# Antibody edits against a TerB family tellurite resistance protein

The target was the TerB family tellurite resistance protein from Alistipes indistinctus.

Target sequence: MLKLFTKSTRNQNSEVDQFYSQFSEEQKAAIICNLFVMMAADGNLHGNEKNLLNSICDSFSMPLEDIAVTKLARKGAEYASTILNDMELSQKEWYIMLLYSMIYADGHADEEEIDLLIHLAEQIGVSQEQCAKIIEKSISIMNQFIK

Starting antibody Fv, numbered sequentially along each chain: VH: DVQLQESGPSLVKPSQTLSLTCSVTGDSVTRGAWSWIRKFPGNRLEYMGYVDDEGDTFYNPSLKSRISITRDTSKNQYYLDLNSVTTEDTATYYCANDNGSYWGQGTLVTVSA VL: DIVLTQSPATLSVTPGNSVSLSCRASQSIYAYLHWYQQKSHESPRLLIKYAFDLESGIPSRFRGRGRGTRFRLSINSVETEDFGMYFCQQVATDLQTFGGGTKLEIK

All structures and effects on binding described here came from computation, not experiment.

## Around target Arg74 and Leu45

The first mutant, with heavy-chain Ala33Leu and light-chain Lys49Tyr and Gln96Trp, was predicted to bind more weakly than the starting design, which remained the parent sequence. Leu33 and Trp96 packed against target Arg74, and Leu33 also against Ile67, where their predecessors had made little contact. However, Tyr49 gave up a salt bridge to target Glu65, and the added packing may not have repaid that loss.

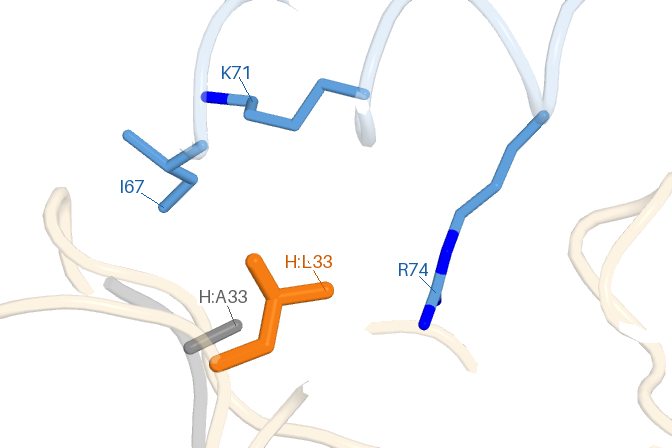
Heavy-chain Ala33Leu, with the old side chain in gray, the new one in orange, and target Ile67, Lys71 and Arg74 in blue. Throughout, dashed lines are the polar contacts of just the one model drawn; the description keeps to bonds found in a majority of the models.

Heavy-chain Gly32Asn and Asp98Tyr, with light-chain Tyr30Arg, weakened predicted binding greatly. In the parent sequence, Asp98 formed a salt bridge with target Arg74, Tyr30 lay against target Val37, and Gly32 grazed target Ile67. The mutant could not be placed reliably on the target, so loss of the salt bridge was only one possible cause.

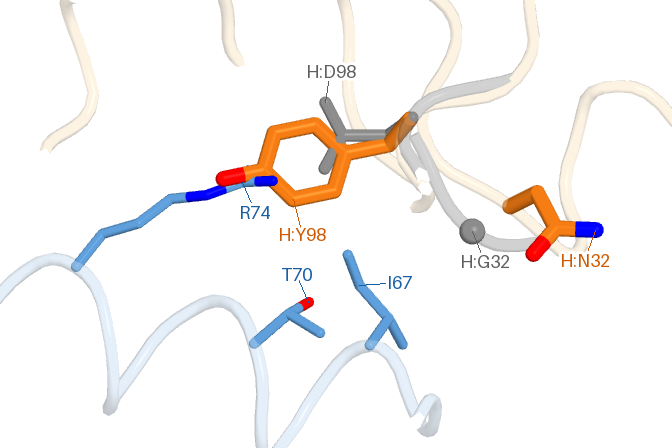
Heavy-chain Asp98Tyr and Gly32Asn, laid onto the earlier pose, with target Ile67, Thr70 and Arg74.

With light-chain Phe52Ile, Val91Ile and Ala92Asn, the antibody was predicted to bind more tightly, and all three edits entered the parent sequence. Positions 91 and 92 had scarcely reached the target. Now the Ile91 backbone hydrogen-bonded to target Arg74, and Asn92 to the backbone of target Ala73. Ile52 kept target Leu45 and exchanged Met39 for His46. Elsewhere, light-chain Ala31 gained target Leu45, while light-chain Arg67 lost target Ala41. The new hydrogen bonds plausibly anchored CDR-L3, although no edit could be credited alone.

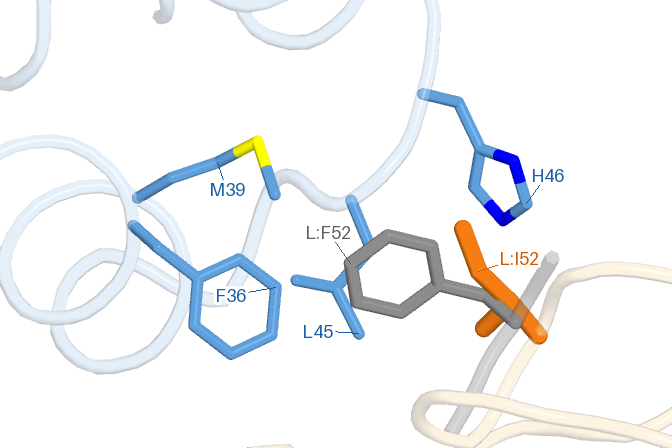
Light-chain Phe52Ile with target Phe36, Met39, Leu45 and His46.

A mutant carrying light-chain Tyr30Phe, Ala31Val and Ile91Asp was predicted to bind far more weakly than this new parent sequence. Tyr30 had rested on target Val37, Ala31 on target Phe36 and Leu45, and the Ile91 backbone had bonded to target Arg74. No dependable complex emerged to show whether the missing hydroxyl, the extra bulk or the new charge was responsible.

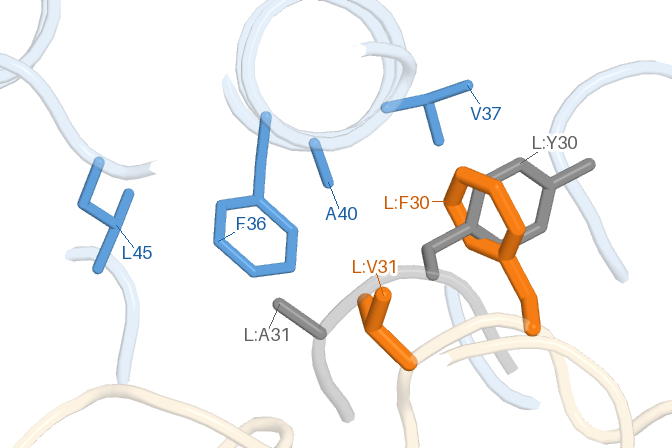
Light-chain Ala31Val and Tyr30Phe with target Phe36, Val37, Ala40 and Leu45.

Heavy-chain Asp53Tyr and Asn99Ala, together with light-chain Ile52Asp, gave weaker predicted binding. Tyr53 stayed against target Ile67 but forfeited the salt bridge to target Lys71, and Ala99 lost a faint contact with target Glu65. Light-chain Asp52 traded packing on target His46 for a salt bridge to target Lys50. A new ion pair at one site apparently did not offset the losses elsewhere.

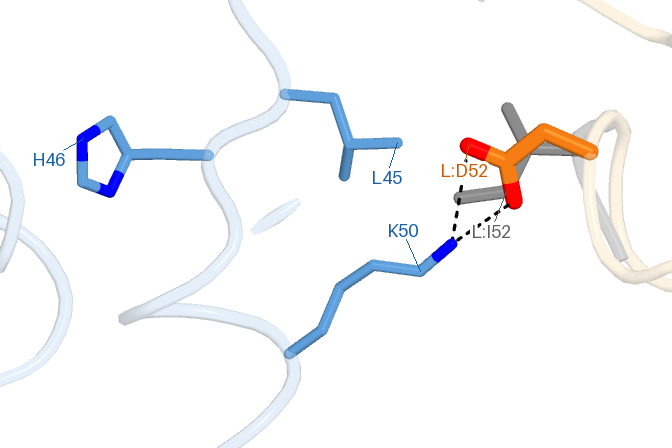
Light-chain Ile52Asp with target Leu45, His46 and Lys50.

## The hydrophobic patch around target Phe36

Light-chain Tyr50Lys, Asp53Glu and Asp94Glu produced a mutant that was predicted to bind more weakly. Tyr50 had covered target Phe36, Leu64 and Glu65, whereas lysine retained only Phe36. Glu53 packed against Phe36 instead of pairing with target Lys50, and position 94 moved from target Arg74 to Lys75. The antibody also shifted, separating heavy-chain Asp52 from target Lys71, so the cost may have been spread across both chains.

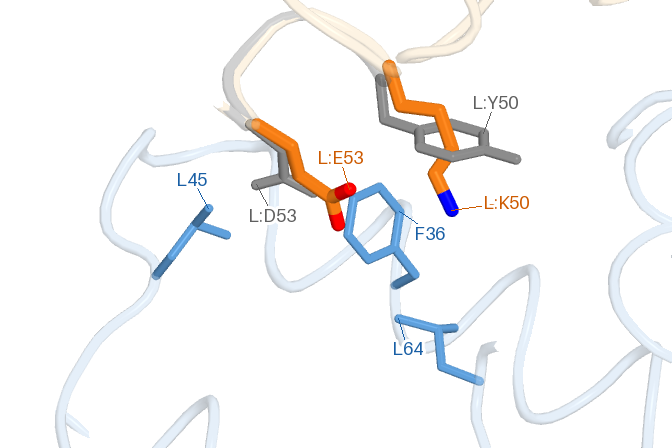
Light-chain Tyr50Lys and Asp53Glu, with the old binder laid onto the new pose, beside target Phe36, Leu45 and Leu64.

The single edit light-chain Tyr32Trp gave a mutant predicted to bind more tightly, which became the parent sequence. Tyrosine had touched target Phe36 and Ala73, and tryptophan kept both while reaching Cys33 and Leu64. Heavy-chain Tyr50 also gained contact with target Arg74. The broader indole ring probably covered the nonpolar patch more completely, shielding it from water.

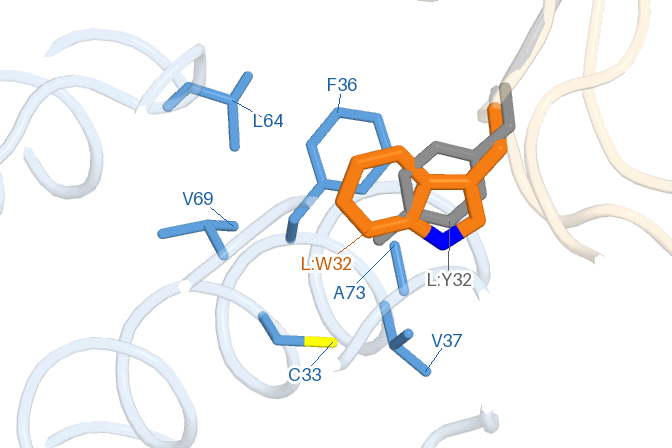
Light-chain Tyr32Trp with target Cys33, Phe36, Val37, Leu64, Val69 and Ala73.

Light-chain Ala31Ser weakened predicted binding. Serine still met target Phe36 but no longer Leu45, and light-chain Ile52 lost target His46. A hydroxyl is costly to bury without a hydrogen-bond partner, which may explain why alanine suited these nonpolar neighbors better.

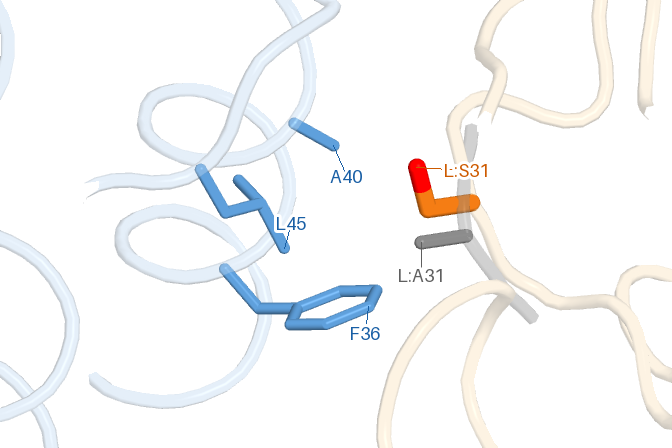
Light-chain Ala31Ser with target Phe36, Ala40 and Leu45.

## Polar contacts at target Glu65, Lys71 and Arg74

Combining heavy-chain Tyr50Leu and Asp98His with light-chain Asn92Tyr made predicted binding much weaker. In the parent sequence, Tyr50 packed against target Arg74, Asp98 paired with its charge, and Asn92 bonded to the adjacent Ala73 backbone. Disturbing all three may have loosened the hold on this helix, but the mutant's placement was too uncertain to tell.

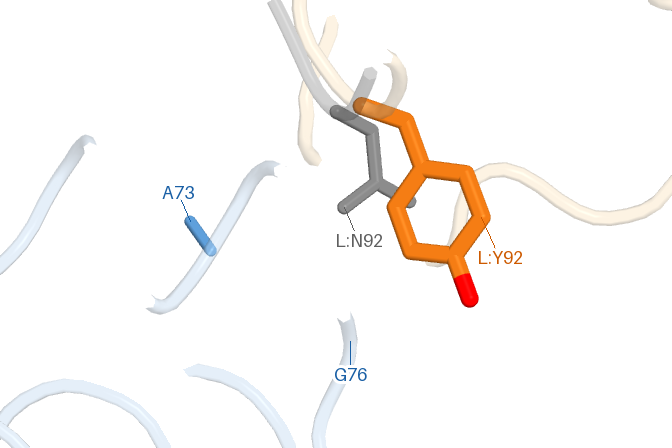
Light-chain Asn92Tyr with target Ala73 and Gly76.

The light-chain Tyr50Glu mutant was predicted to bind far more weakly. Glutamate still touched target Phe36 and Leu64, but where the ring had packed against target Glu65, it presented a like charge. Light-chain Asp53 also ended up near Glu65. Repulsion probably added to the cost of removing the ring.

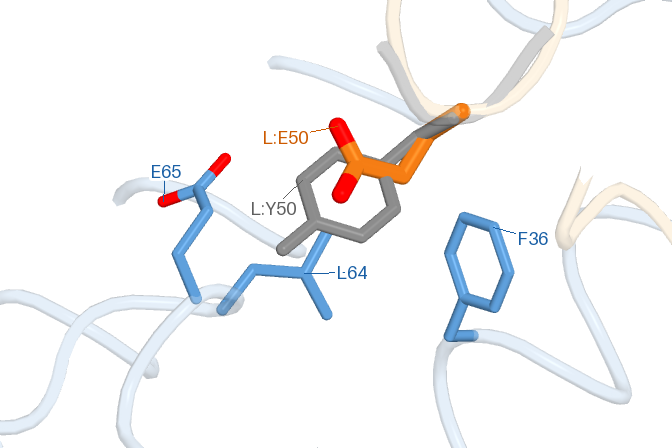
Light-chain Tyr50Glu with target Phe36, Leu64 and Glu65.

After light-chain Tyr50Thr, Asp53Tyr and Asp94Gln, predicted binding fell sharply. The short threonine hardly reached target Phe36 and Leu64. Asp53 and Asp94 had formed salt bridges with target Lys50 and Lys75, respectively, while their replacements merely packed against target Leu64 and Arg74. Both the missing ring and the missing charges could have contributed.

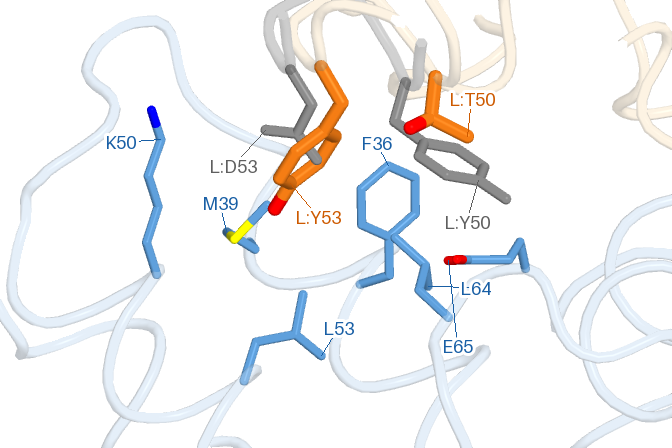
Light-chain Asp53Tyr and Tyr50Thr with target residues including Phe36, Lys50, Leu64 and Glu65.

With heavy-chain Asp52Pro and Asn99Gly and light-chain Thr93Tyr, the antibody was predicted to bind much more weakly. Asp52 had formed a salt bridge with target Lys71, whereas Asn99 and Thr93 only brushed the target. Proline restricts a backbone and glycine frees it, so loop shape may have suffered along with charge pairing, but there was no trustworthy complex to inspect.

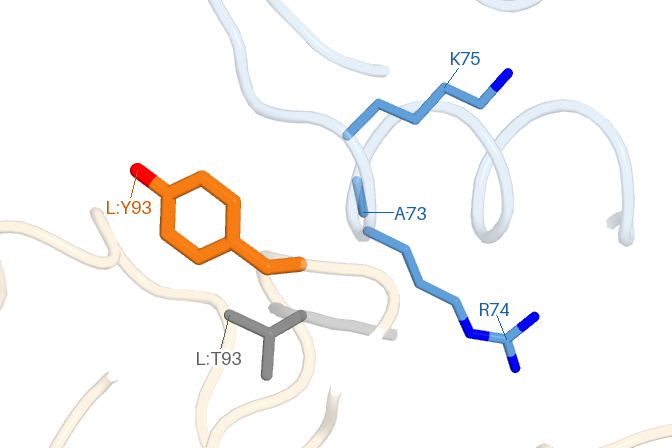
Light-chain Thr93Tyr with target Ala73, Arg74 and Lys75.

## Light-chain loops over target Phe36, Leu64 and Ala73

Light-chain Ala31Leu was predicted to bind more weakly than the parent sequence. Leucine kept target Phe36 and Leu45 and added Met39 and Ala40, yet heavy-chain Tyr50 lost target Arg74 and light-chain Ile52 lost target His46. The extra bulk may have nudged the rest of the interface out of place. Alongside serine and the earlier mutant containing valine, this suggested a site for a small nonpolar residue.

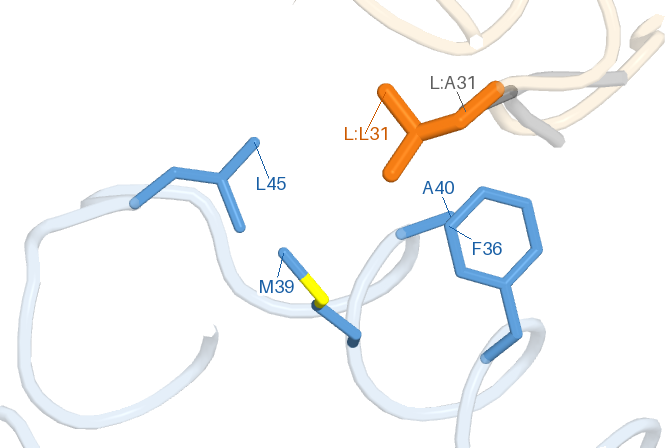
Light-chain Ala31Leu with target Phe36, Met39, Ala40 and Leu45.

Light-chain Trp32Leu caused a large drop in predicted binding. Tryptophan had spanned target Cys33, Phe36, Leu64 and Ala73, and with leucine no convincing bound arrangement was found. The order of tryptophan, then tyrosine, then leucine suggested that this site rewarded a broad aromatic face over hydrophobicity alone.

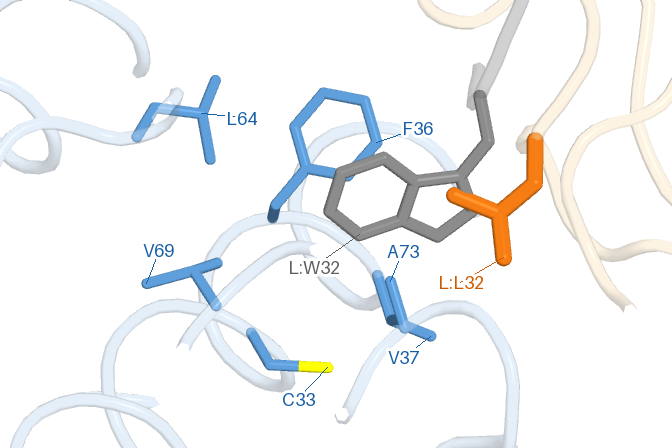
Light-chain Trp32Leu with target Cys33, Phe36, Val37, Leu64, Val69 and Ala73.

The mutant with light-chain Tyr50Ile was predicted to bind far more weakly. Isoleucine retained target Phe36 and Leu64 but not Glu65, while heavy-chain Tyr50 slipped off target Arg74 and light-chain Ile52 off target His46. Since this edit added no charge, the shape and reach of the tyrosine ring seemed to matter in their own right.

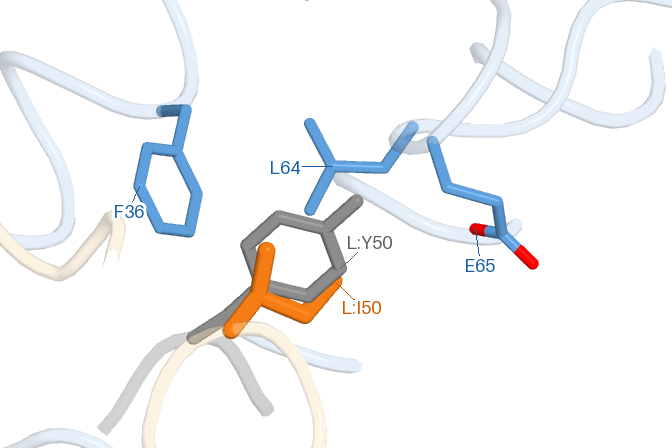
Light-chain Tyr50Ile with target Phe36, Leu64 and Glu65.

Light-chain Tyr50Arg, Ile52Val and Thr93Val together weakened predicted binding. Both valines kept their predecessors' contacts. Arg50 lay against target Phe36 and Leu64 and formed a salt bridge with Glu65, but light-chain Lys49 lost its own bridge to that residue, and light-chain Trp32 lost Leu64. The new ion pair thus appeared to replace an existing one at some cost in packing.

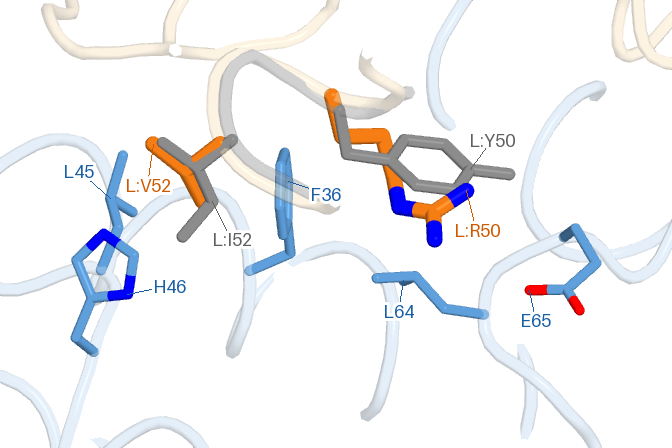
Light-chain Tyr50Arg and Ile52Val with target Phe36, Leu45, His46, Leu64 and Glu65.

With light-chain Asn92Val alone, the antibody was predicted to bind much more weakly. Asparagine had hydrogen-bonded to the backbone of target Ala73, which a valine side chain cannot do. The mutant's position on the target was unresolved, but the outcome pointed to a role for that bond, consistent with the earlier designs carrying alanine or tyrosine here.

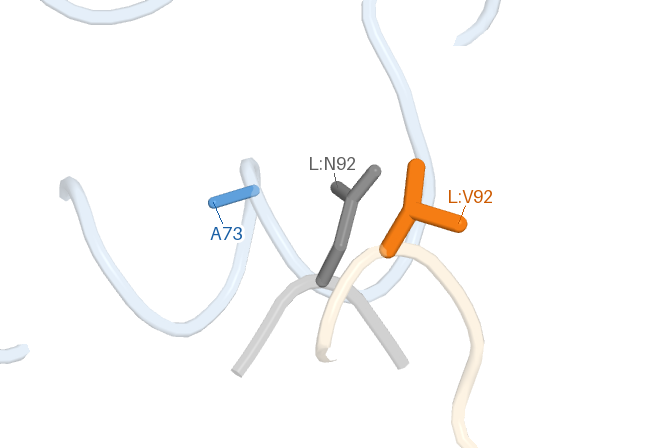
Light-chain Asn92Val with target Ala73.

## The whole interface

The best design carried light-chain Tyr32Trp, Phe52Ile, Val91Ile and Ala92Asn with an unchanged heavy chain. It was predicted to bind far more tightly than the starting design, and its interface was modelled with confidence.

Final sequence: VH: DVQLQESGPSLVKPSQTLSLTCSVTGDSVTRGAWSWIRKFPGNRLEYMGYVDDEGDTFYNPSLKSRISITRDTSKNQYYLDLNSVTTEDTATYYCANDNGSYWGQGTLVTVSA VL: DIVLTQSPATLSVTPGNSVSLSCRASQSIYAWLHWYQQKSHESPRLLIKYAIDLESGIPSRFRGRGRGTRFRLSINSVETEDFGMYFCQQINTDLQTFGGGTKLEIK

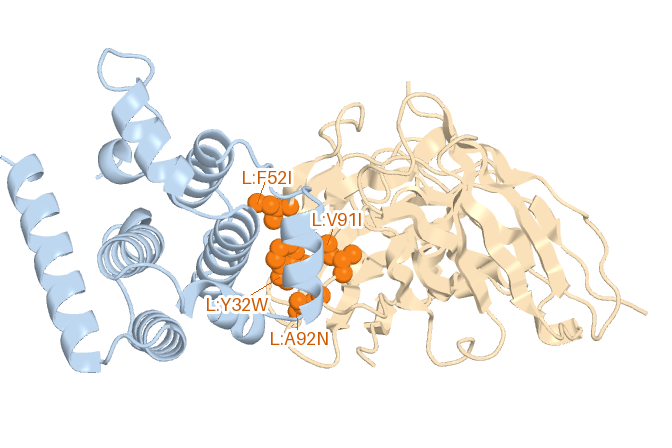
The final complex, with the target in pale blue, the binder in pale orange, and side chains that differ from the start as orange spheres.

The predictions favored aromatic cover over target Phe36 and Leu64, supplied by light-chain Trp32 and Tyr50, with small, nonpolar Ala31 beside them. They also favored a side chain able to hydrogen-bond to the target Ala73 backbone, as light-chain Asn92 did. Light-chain Ile52 and Ile91 belonged to the favored combination, though neither was tested alone.

Around this core, the preferred design matched charges. Heavy-chain Asp52, Asp53 and Glu54 met target Lys71, and heavy-chain Asp98 met target Arg74. Light-chain Lys49, Asp53 and Asp94 paired with target Glu65, Lys50 and Lys75, respectively. None of these was edited in isolation, so their individual worth remained uncertain.

The predictions argued against removing the rings at light-chain positions 32 and 50, adding bulk or polarity at light-chain position 31, placing an acid beside target Glu65, or giving up established polar contacts for extra packing.